The target is a HIT domain-containing protein from Candidatus Berkelbacteria.

Target sequence: MDKCLFCQIIEGNLPCEKVLETSHYMAFKDIHPKAPVHVLIVPKRHVERPEELRAEELHDMFLGSEEIAQILGVKETGYRLIFNVGKHAGQEIDHVHLHLLGGAPSGRMF

Starting binder, a helical minibinder of 94 residues: QLHRRRLSAREFRKLFRMVGVLRRHLAQGRSYREVALFADYVIVSAARNFGVGREAVEFFEETEGARRSESEAELYRAALRLYRAVRRLERAQQ

In silico complex, binder last:
Amino acid sequence: MDKCLFCQIIEGNLPCEKVLETSHYMAFKDIHPKAPVHVLIVPKRHVERPEELRAEELHDMFLGSEEIAQILGVKETGYRLIFNVGKHAGQEIDHVHLHLLGGAPSGRMF
Amino acid sequence: QLHRRRLSAREFRKLFRMVGVLRRHLAQGRSYREVALFADYVIVSAARNFGVGREAVEFFEETEGARRSESEAELYRAALRLYRAVRRLERAQQ
Repeated sequence: MDKCLFCQIIEGNLPCEKVLETSHYMAFKDIHPKAPVHVLIVPKRHVERPEELRAEELHDMFLGSEEIAQILGVKETGYRLIFNVGKHAGQEIDHVHLHLLGGAPSGRMF
Repeated sequence: QLHRRRLSAREFRKLFRMVGVLRRHLAQGRSYREVALFADYVIVSAARNFGVGREAVEFFEETEGARRSESEAELYRAALRLYRAVRRLERAQQ
């Protein structure tokens, strides 16, 4: 079984700054943050695109994003949730991940 | 400012596990792009989690240069140097 970068982090073979973890996902800080708060919310199952997520995985990740925003102090000021899907969106790792970005005014939508 | 610090045995084991992941990807004939992503993560994590020794800072700076240039070949070579350097540190500390 090929183990991608995120699978290796989830399995504990690579370190991370963990923020939250459930049976469905692990959330950890991006090592190259693009905002004062930049967290990756990553399903534990290796799937490449968000449409391959099970309903319970996606639901848990979405509710988790609000909880993470509260923990990290960006719930009231606002945060952006992004799936980058495919090459034109800049997806570099073929393991779906939801970006949570906040702590400063967001930039352009596109 | 660089500061040398001695790594504990536990810290060496964590570092070698991380480098082992990188070595396994190198041995699998994976693309330079994929290896570069792993190398970047391992090097940044090593610098962050194991503090600053002169050797670690030098490897971090080389990797940042390779990452800024977006050269997969340069990052691949930096990964091999990191692996070899970690193996030398292990032998020197035994």

The site on the target comprises helical residues L5, Q8 and I9 and loop residues D2, K3, C4, G12 to C16, I31, H32 and Q91 to I93. The binder meets it mainly with helices 1 and 2. All structures and outcomes here are computed predictions, and real binding may differ. Each variant is built on the best design so far and compared with it. Mutations are always in the binder.

## Positions 40 and 42

Q: What do D40N and V42Y, both in helix 2, do to the starting design?

A: The variant ranks lower. D40 hydrogen-bonds to target H32, and V42 grazes target L14. Asparagine removes a charge and tyrosine adds bulk, but the variant cannot be placed reliably on the target, so its contacts are unknown.

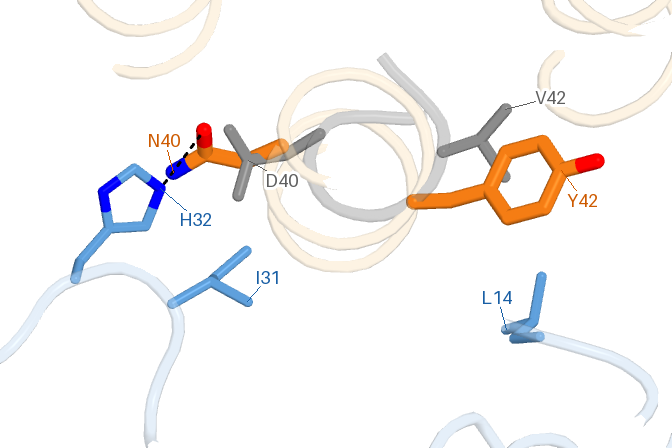
D40N and V42Y near target L14, I31 and H32, with old side chains gray, new ones orange and target residues blue. Throughout, dashed lines are the polar contacts of just the one model drawn; the text follows the consensus of the predictions, so the two can differ.

## Positions 18 and 48

Q: How do M18Y and R48Q fare?

A: They rank lower, again with an uncertain binding position. M18 in helix 1 rests on target L14 and P15, where a rigid ring may fit poorly. R48 in helix 2 hydrogen-bonds to the backbone of target I31, which the shorter glutamine might not reach.

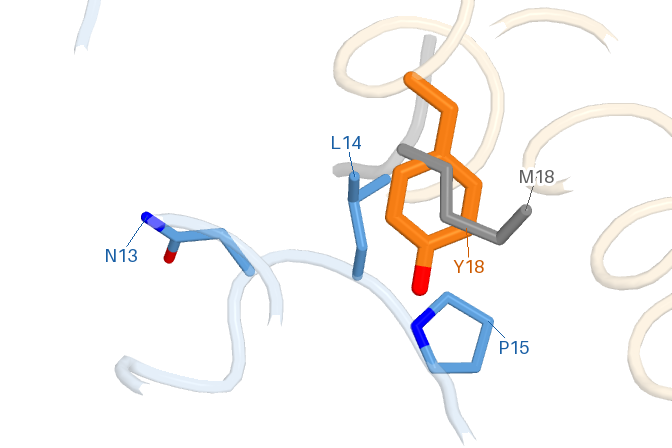
M18Y beside target N13, L14 and P15.

## Positions 38 and 45

Q: What follows from F38Y with S45V in helix 2?

A: The design ranks lower. F38 lies against target C4, L5, Q8 and L14, and S45 against target P15. A tyrosine hydroxyl could be awkward in that largely nonpolar patch, and branched valine suits helices poorly, but there is no dependable pose to check either idea.

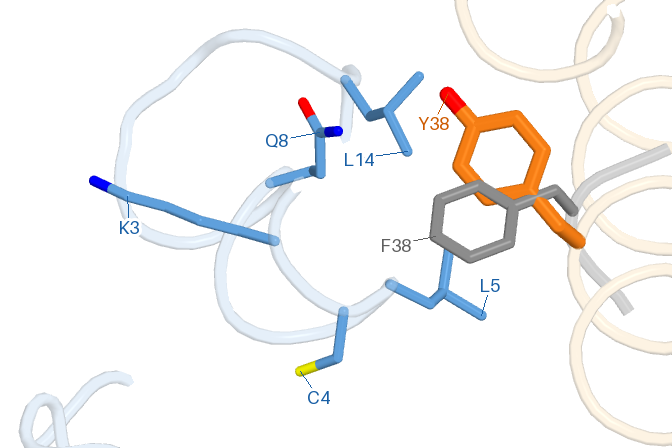
F38Y among target K3, C4, L5, Q8 and L14.

## Positions 28 and 38

Q: What happens with Q28S and F38M?

A: This variant ranks far higher and becomes the best design so far. At position 28 in helix 1, a light touch on target D2 extends to target M1. M38 keeps only target L5 from the phenylalanine's contacts. Flexible methionine may let the helices settle better despite touching less, though the two mutations cannot be separated.

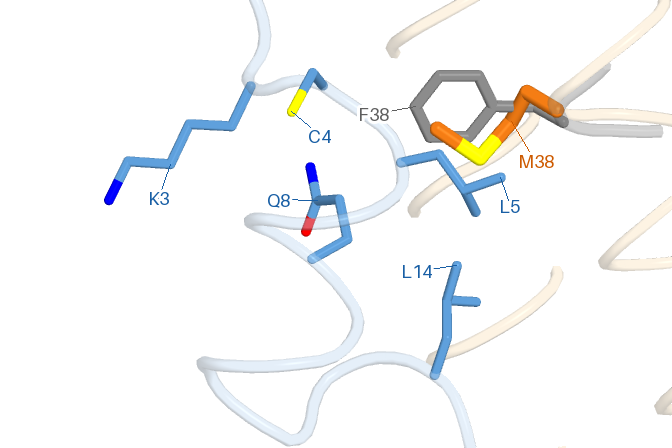
F38M among target K3, C4, L5, Q8 and L14.

## Positions 12 and 14

Q: What is the effect of F12L and K14M in helix 1?

A: The pair ranks higher and is carried forward. Position 12 stays clear of the target, while M14 brushes target G12, N13 and P15, where lysine had no lasting contact. Binder R17 gains a hydrogen bond to the backbone of target G12, which may help. Meanwhile, binder S45 leaves target P15, and binder E34 comes near the like-charged target D94.

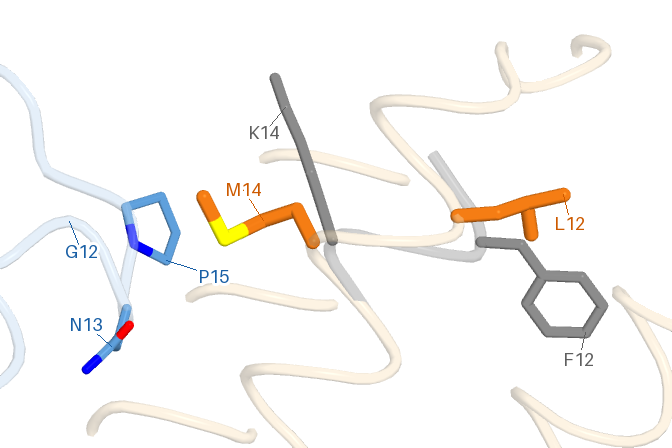
K14M and F12L, with target G12, N13 and P15.

## Positions 18 and 64

Q: Where do M18K and E64P leave the design?

A: It ranks far lower, and no trustworthy pose emerges. Lysine puts a charge where methionine covered the nonpolar target L14 and P15. E64 only skims target K34, but proline could disrupt helix 3, where it sits. Either mutation could be responsible.

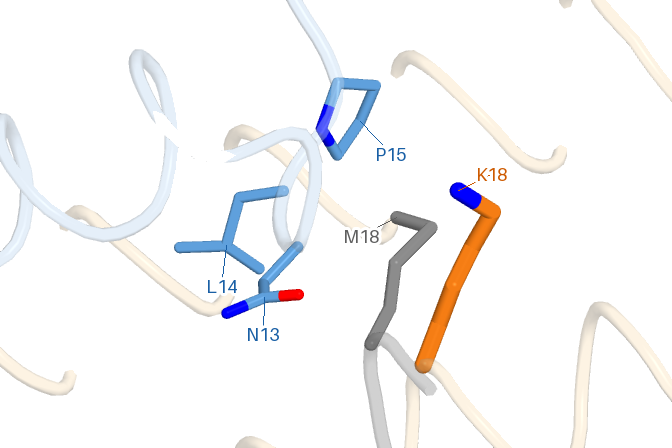
M18K beside target N13, L14 and P15.

## Positions 25 and 67

Q: What about H25S with R67E?

A: The ranking is about the same, and neither is kept. H25 in helix 1 packs against and hydrogen-bonds to target D2, which serine hardly reaches. Loop residue 67, previously out of contact, now brings a negative charge near target E92. Both look unfavorable, so the contacts do not explain the tie.

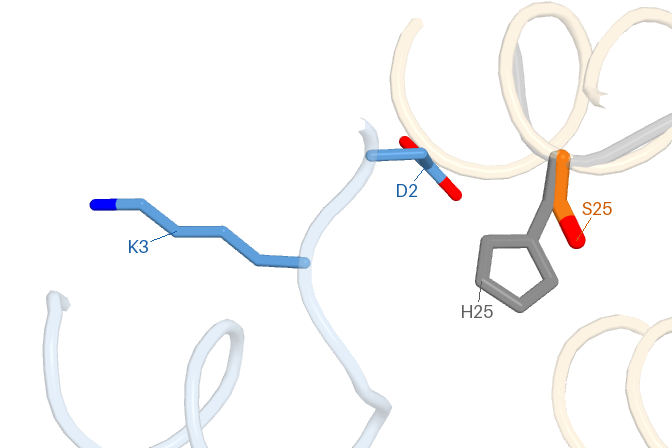
H25S near target D2 and K3.

## Positions 30 and 40

Q: How does the design respond to R30H and D40L?

A: It ranks lower. In the binder's loop, H30 retains the arginine's hydrogen bond to the backbone of target D2 and adds contact with target M1. Leucine cannot replace the hydrogen bond from D40 to target H32, and binder H25 loses its bond to target D2. These polar losses may account for the drop.

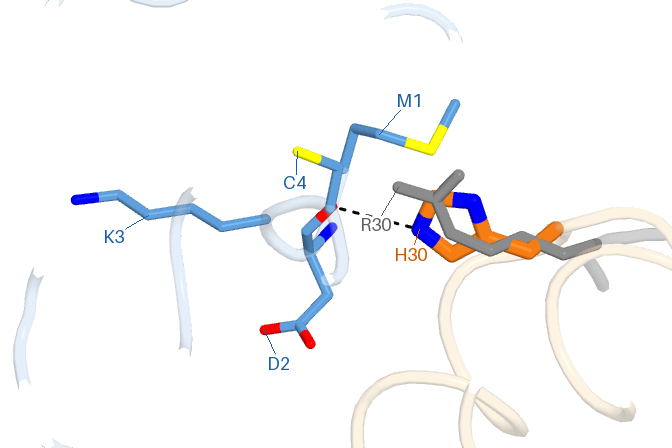
R30H near target M1, D2, K3 and C4.

## Positions 25, 64 and 72

Q: What comes of combining H25Y, E64V and E72V?

A: The combination ranks far higher and is the new best design so far. Y25 gives up the histidine's hydrogen bond to target D2, but lies across target D2 and K3 and bonds to the K3 backbone. Neither valine, in helices 3 and 4, holds a contact with the target. Binder E34 is no longer close to target D94. Better packing and less charge repulsion are both plausible contributors.

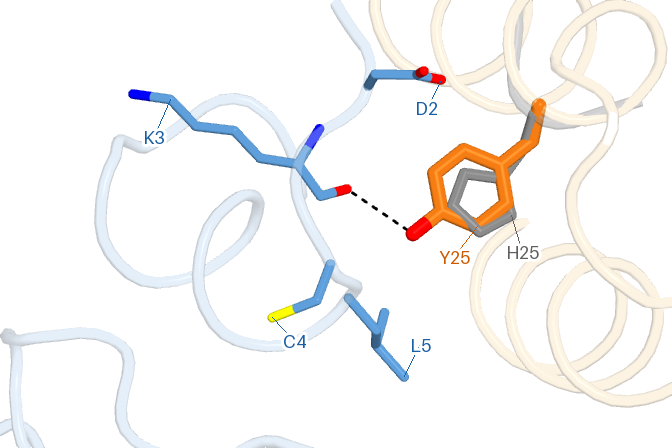
H25Y alongside target D2, K3, C4 and L5.

## Positions 18 and 37

Q: How do M18F and L37V compare?

A: They rank lower. F18 covers target L14 and P15 as methionine did, and V37 in helix 2 adds target I93 to the leucine's contact with target E92. Binder V42 and S45 also settle onto target L14 and P15, respectively. The added contacts offer no explanation for the decline.

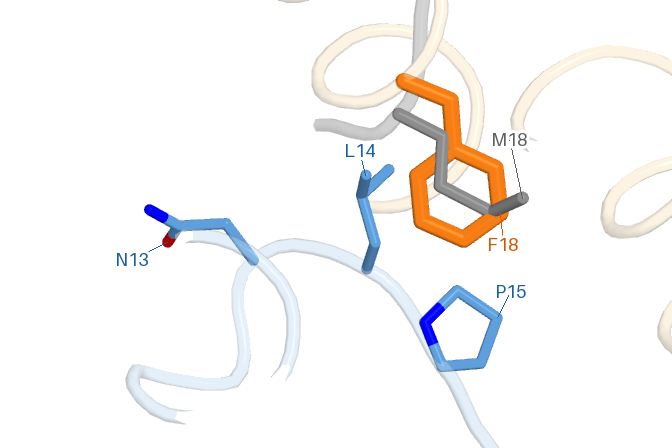
M18F beside target N13, L14 and P15.

## Positions 14 and 42

Q: What do M14D and V42Y produce?

A: The result ranks far lower and lacks a reliable binding position. M14 skirts target G12 to P15, where aspartate would put a charge beside backbone carbonyls and nonpolar side chains. Both variants containing V42Y have an uncertain pose, suggesting too little room for tyrosine near target L14, although it is never tested alone.

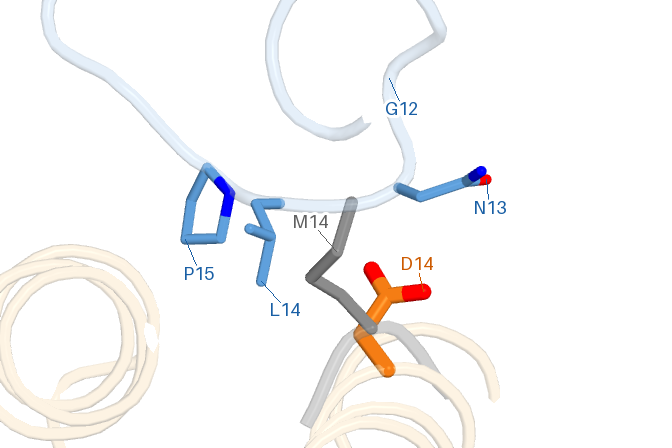
M14D near target G12, N13, L14 and P15.

## Positions 24, 28 and 40

Q: What happens when R24L, S28R and D40L come together?

A: The variant ranks far lower. In helix 1, L24 and R28 make new contacts with target M1 and D2, respectively, and binder R30 forms a salt bridge with target D2. L40 still rests on target H32 but has no hydrogen bond. Every variant replacing D40 ranks lower, which suggests that this bond matters more than extra contact at the target's N-terminus.

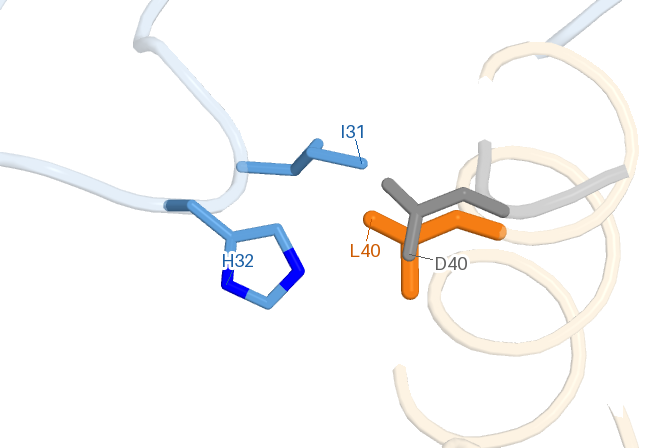
D40L beside target I31 and H32.

## Positions 18 and 30

Q: How does M18F fare when paired with R30Y?

A: This pair ranks far lower. F18 stays on target L14 and P15, and Y30 packs against target D2 while preserving the backbone hydrogen bond. However, binder Y25 loses its hold on target K3, and binder E34 again approaches target D94. Binder L37 and V42 gain packing on target I93 and L14, respectively. The rings may shift the interface, and removing arginine also takes a positive charge from beside the acidic target D2.

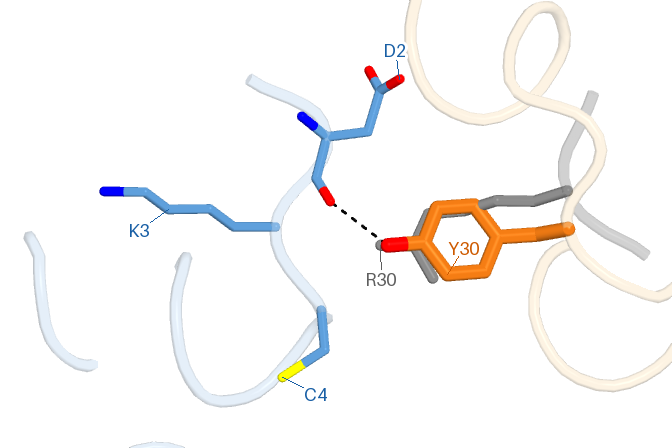
R30Y near target D2, K3 and C4.

## Positions 4 and 25

Q: What do R4V and Y25A change?

A: The ranking is essentially unchanged, and the best design so far stays. Loop position 4 is away from the target with either residue. Alanine loses the tyrosine's packing and hydrogen bond at target K3 and only grazes target D2. Binder E34 nears target D94, while binder V42 gains contact with target L14. The tie cautions against crediting the earlier gain to Y25 alone, or to relief of that repulsion.

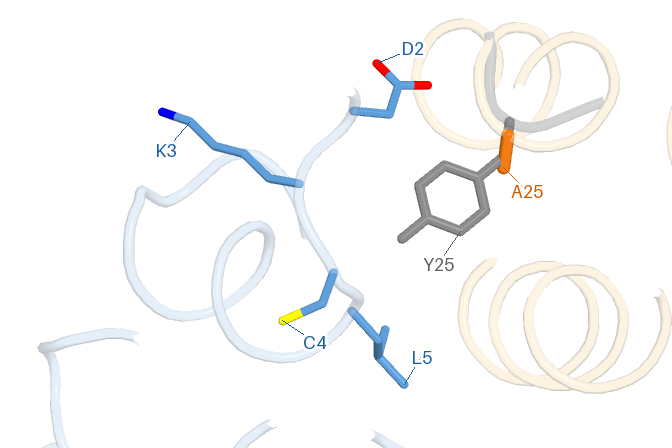
Y25A alongside target D2, K3, C4 and L5.

## Positions 17, 28 and 42

Q: What is the outcome of R17Q, S28Y and V42I?

A: They rank about level and are not adopted. R17 in helix 1 now simply rests on target N13. Glutamine keeps that contact and hydrogen-bonds to the backbone of target G12 and N13. Y28 brushes target D2 and I42 sits more firmly on target L14, while binder Y25 loses its packing on target K3. Gains and losses may cancel.

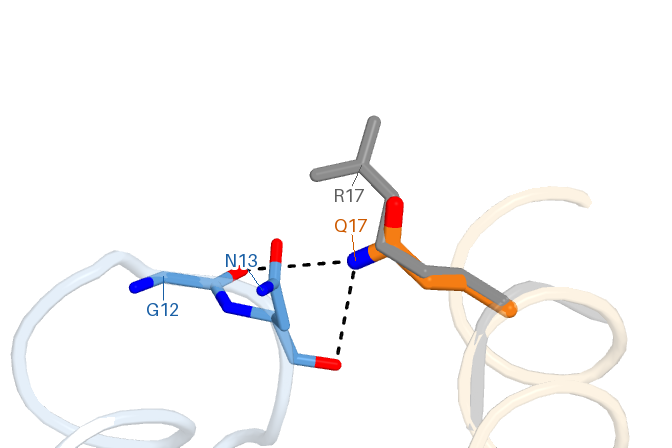
R17Q next to target G12 and N13.

## Positions 17, 49 and 50

Q: Where does the variant with R17K, N49D and F50H rank?

A: It ranks lower. K17 lies on target N13 much as arginine did. In helix 2, D49 loosens the asparagine's contact with target P15, and H50 loses the phenylalanine's faint touch on it. Charged or more polar groups may be poorer neighbors for that nonpolar ring.

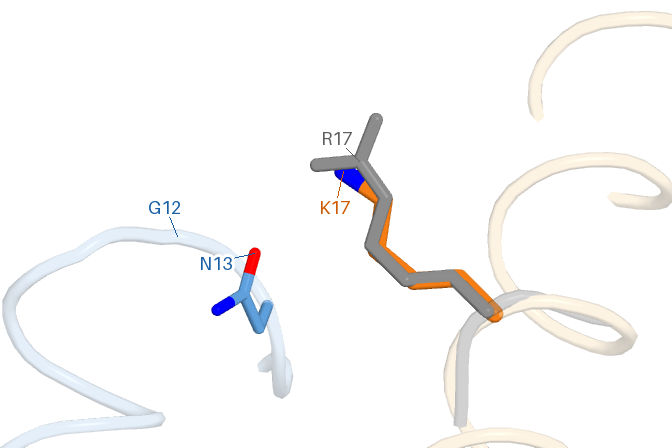
R17K next to target G12 and N13.

## Positions 17 and 33

Q: What do R17L and R33K do?

A: The ranking holds about steady, so neither is retained. Leucine maintains the contact with target N13, suggesting that position 17 needs no charge. In helix 2, R33 only skims target Q91 and E92, whereas K33 forms a salt bridge with E92. That pairing may add little if it is exposed to water.

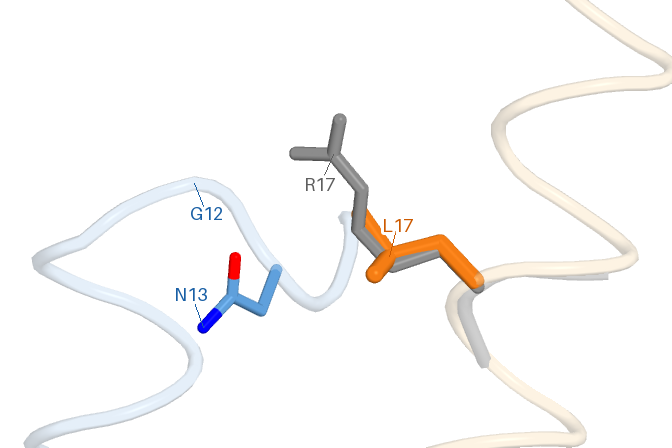
R17L next to target G12 and N13.

## Positions 17, 28 and 50

Q: What results from R17P, S28V and F50Y?

A: The design ranks far lower. P17 scarcely reaches target N13, and Y50 touches target P15 as lightly as phenylalanine did. V28 packs against target D2, and binder R30 gains a salt bridge to it. Proline lacks the backbone NH that a helix needs, so distortion of helix 1 is a likely, though unisolated, cause.

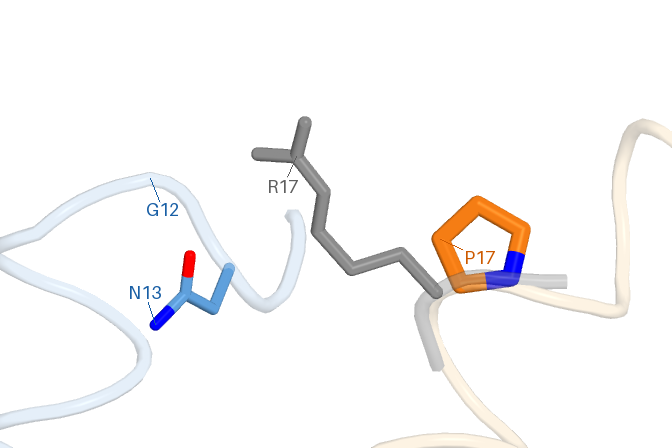
R17P next to target G12 and N13.

## What this target wants

The best design overall carries F12L, K14M, H25Y, Q28S, F38M, E64V and E72V. It ranks far higher than the start, and its interface is predicted with confidence.

Final sequence: QLHRRRLSARELRMLFRMVGVLRRYLASGRSYREVALMADYVIVSAARNFGVGREAVEFFEETVGARRSESVAELYRAALRLYRAVRRLERAQQ

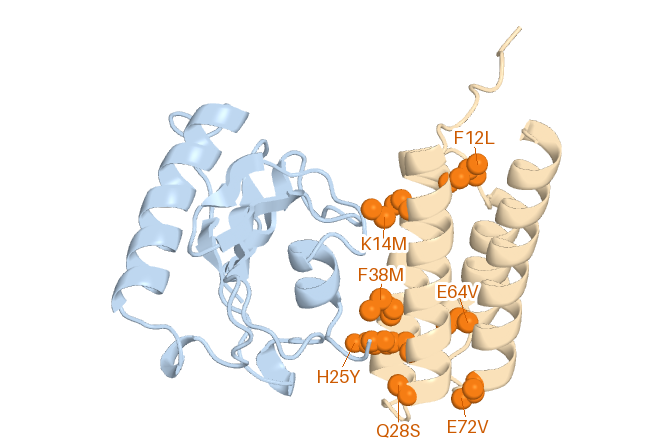
The final complex, with the target pale blue, the binder pale orange and side chains that differ from the start as orange spheres.

The predictions favor a mostly nonpolar center. Binder M18 covers target L14 and P15, V21 meets target Q8 and L14, M38 meets target L5, and V44 meets target I31. Binder Y41 spans target L5, I9, L14 and I31 and hydrogen-bonds to the P15 backbone. V21, Y41 and V44 are never varied, so their importance is inferred from contacts. Flexible methionine is favored over the alternatives tried at binder positions 14, 18 and 38.

Around this center, the predictions favor keeping binder D40 bonded to target H32, and binder R30 and R48 bonded to the backbone of target D2 and I31, respectively. Binder L37 rests on target E92, and uncharged N49 on target P15. Binder position 17 appears to accept arginine, glutamine or leucine, and position 25 tolerates small residues as well as tyrosine.

The predictions disfavor charges beside target L14 and P15, aromatic rings at binder positions 18 and 42, proline within the helices, and giving up the hydrogen bond to target H32. Because mutations always come in groups, these preferences are inferences, and extra contacts alone do not promise stronger predicted binding.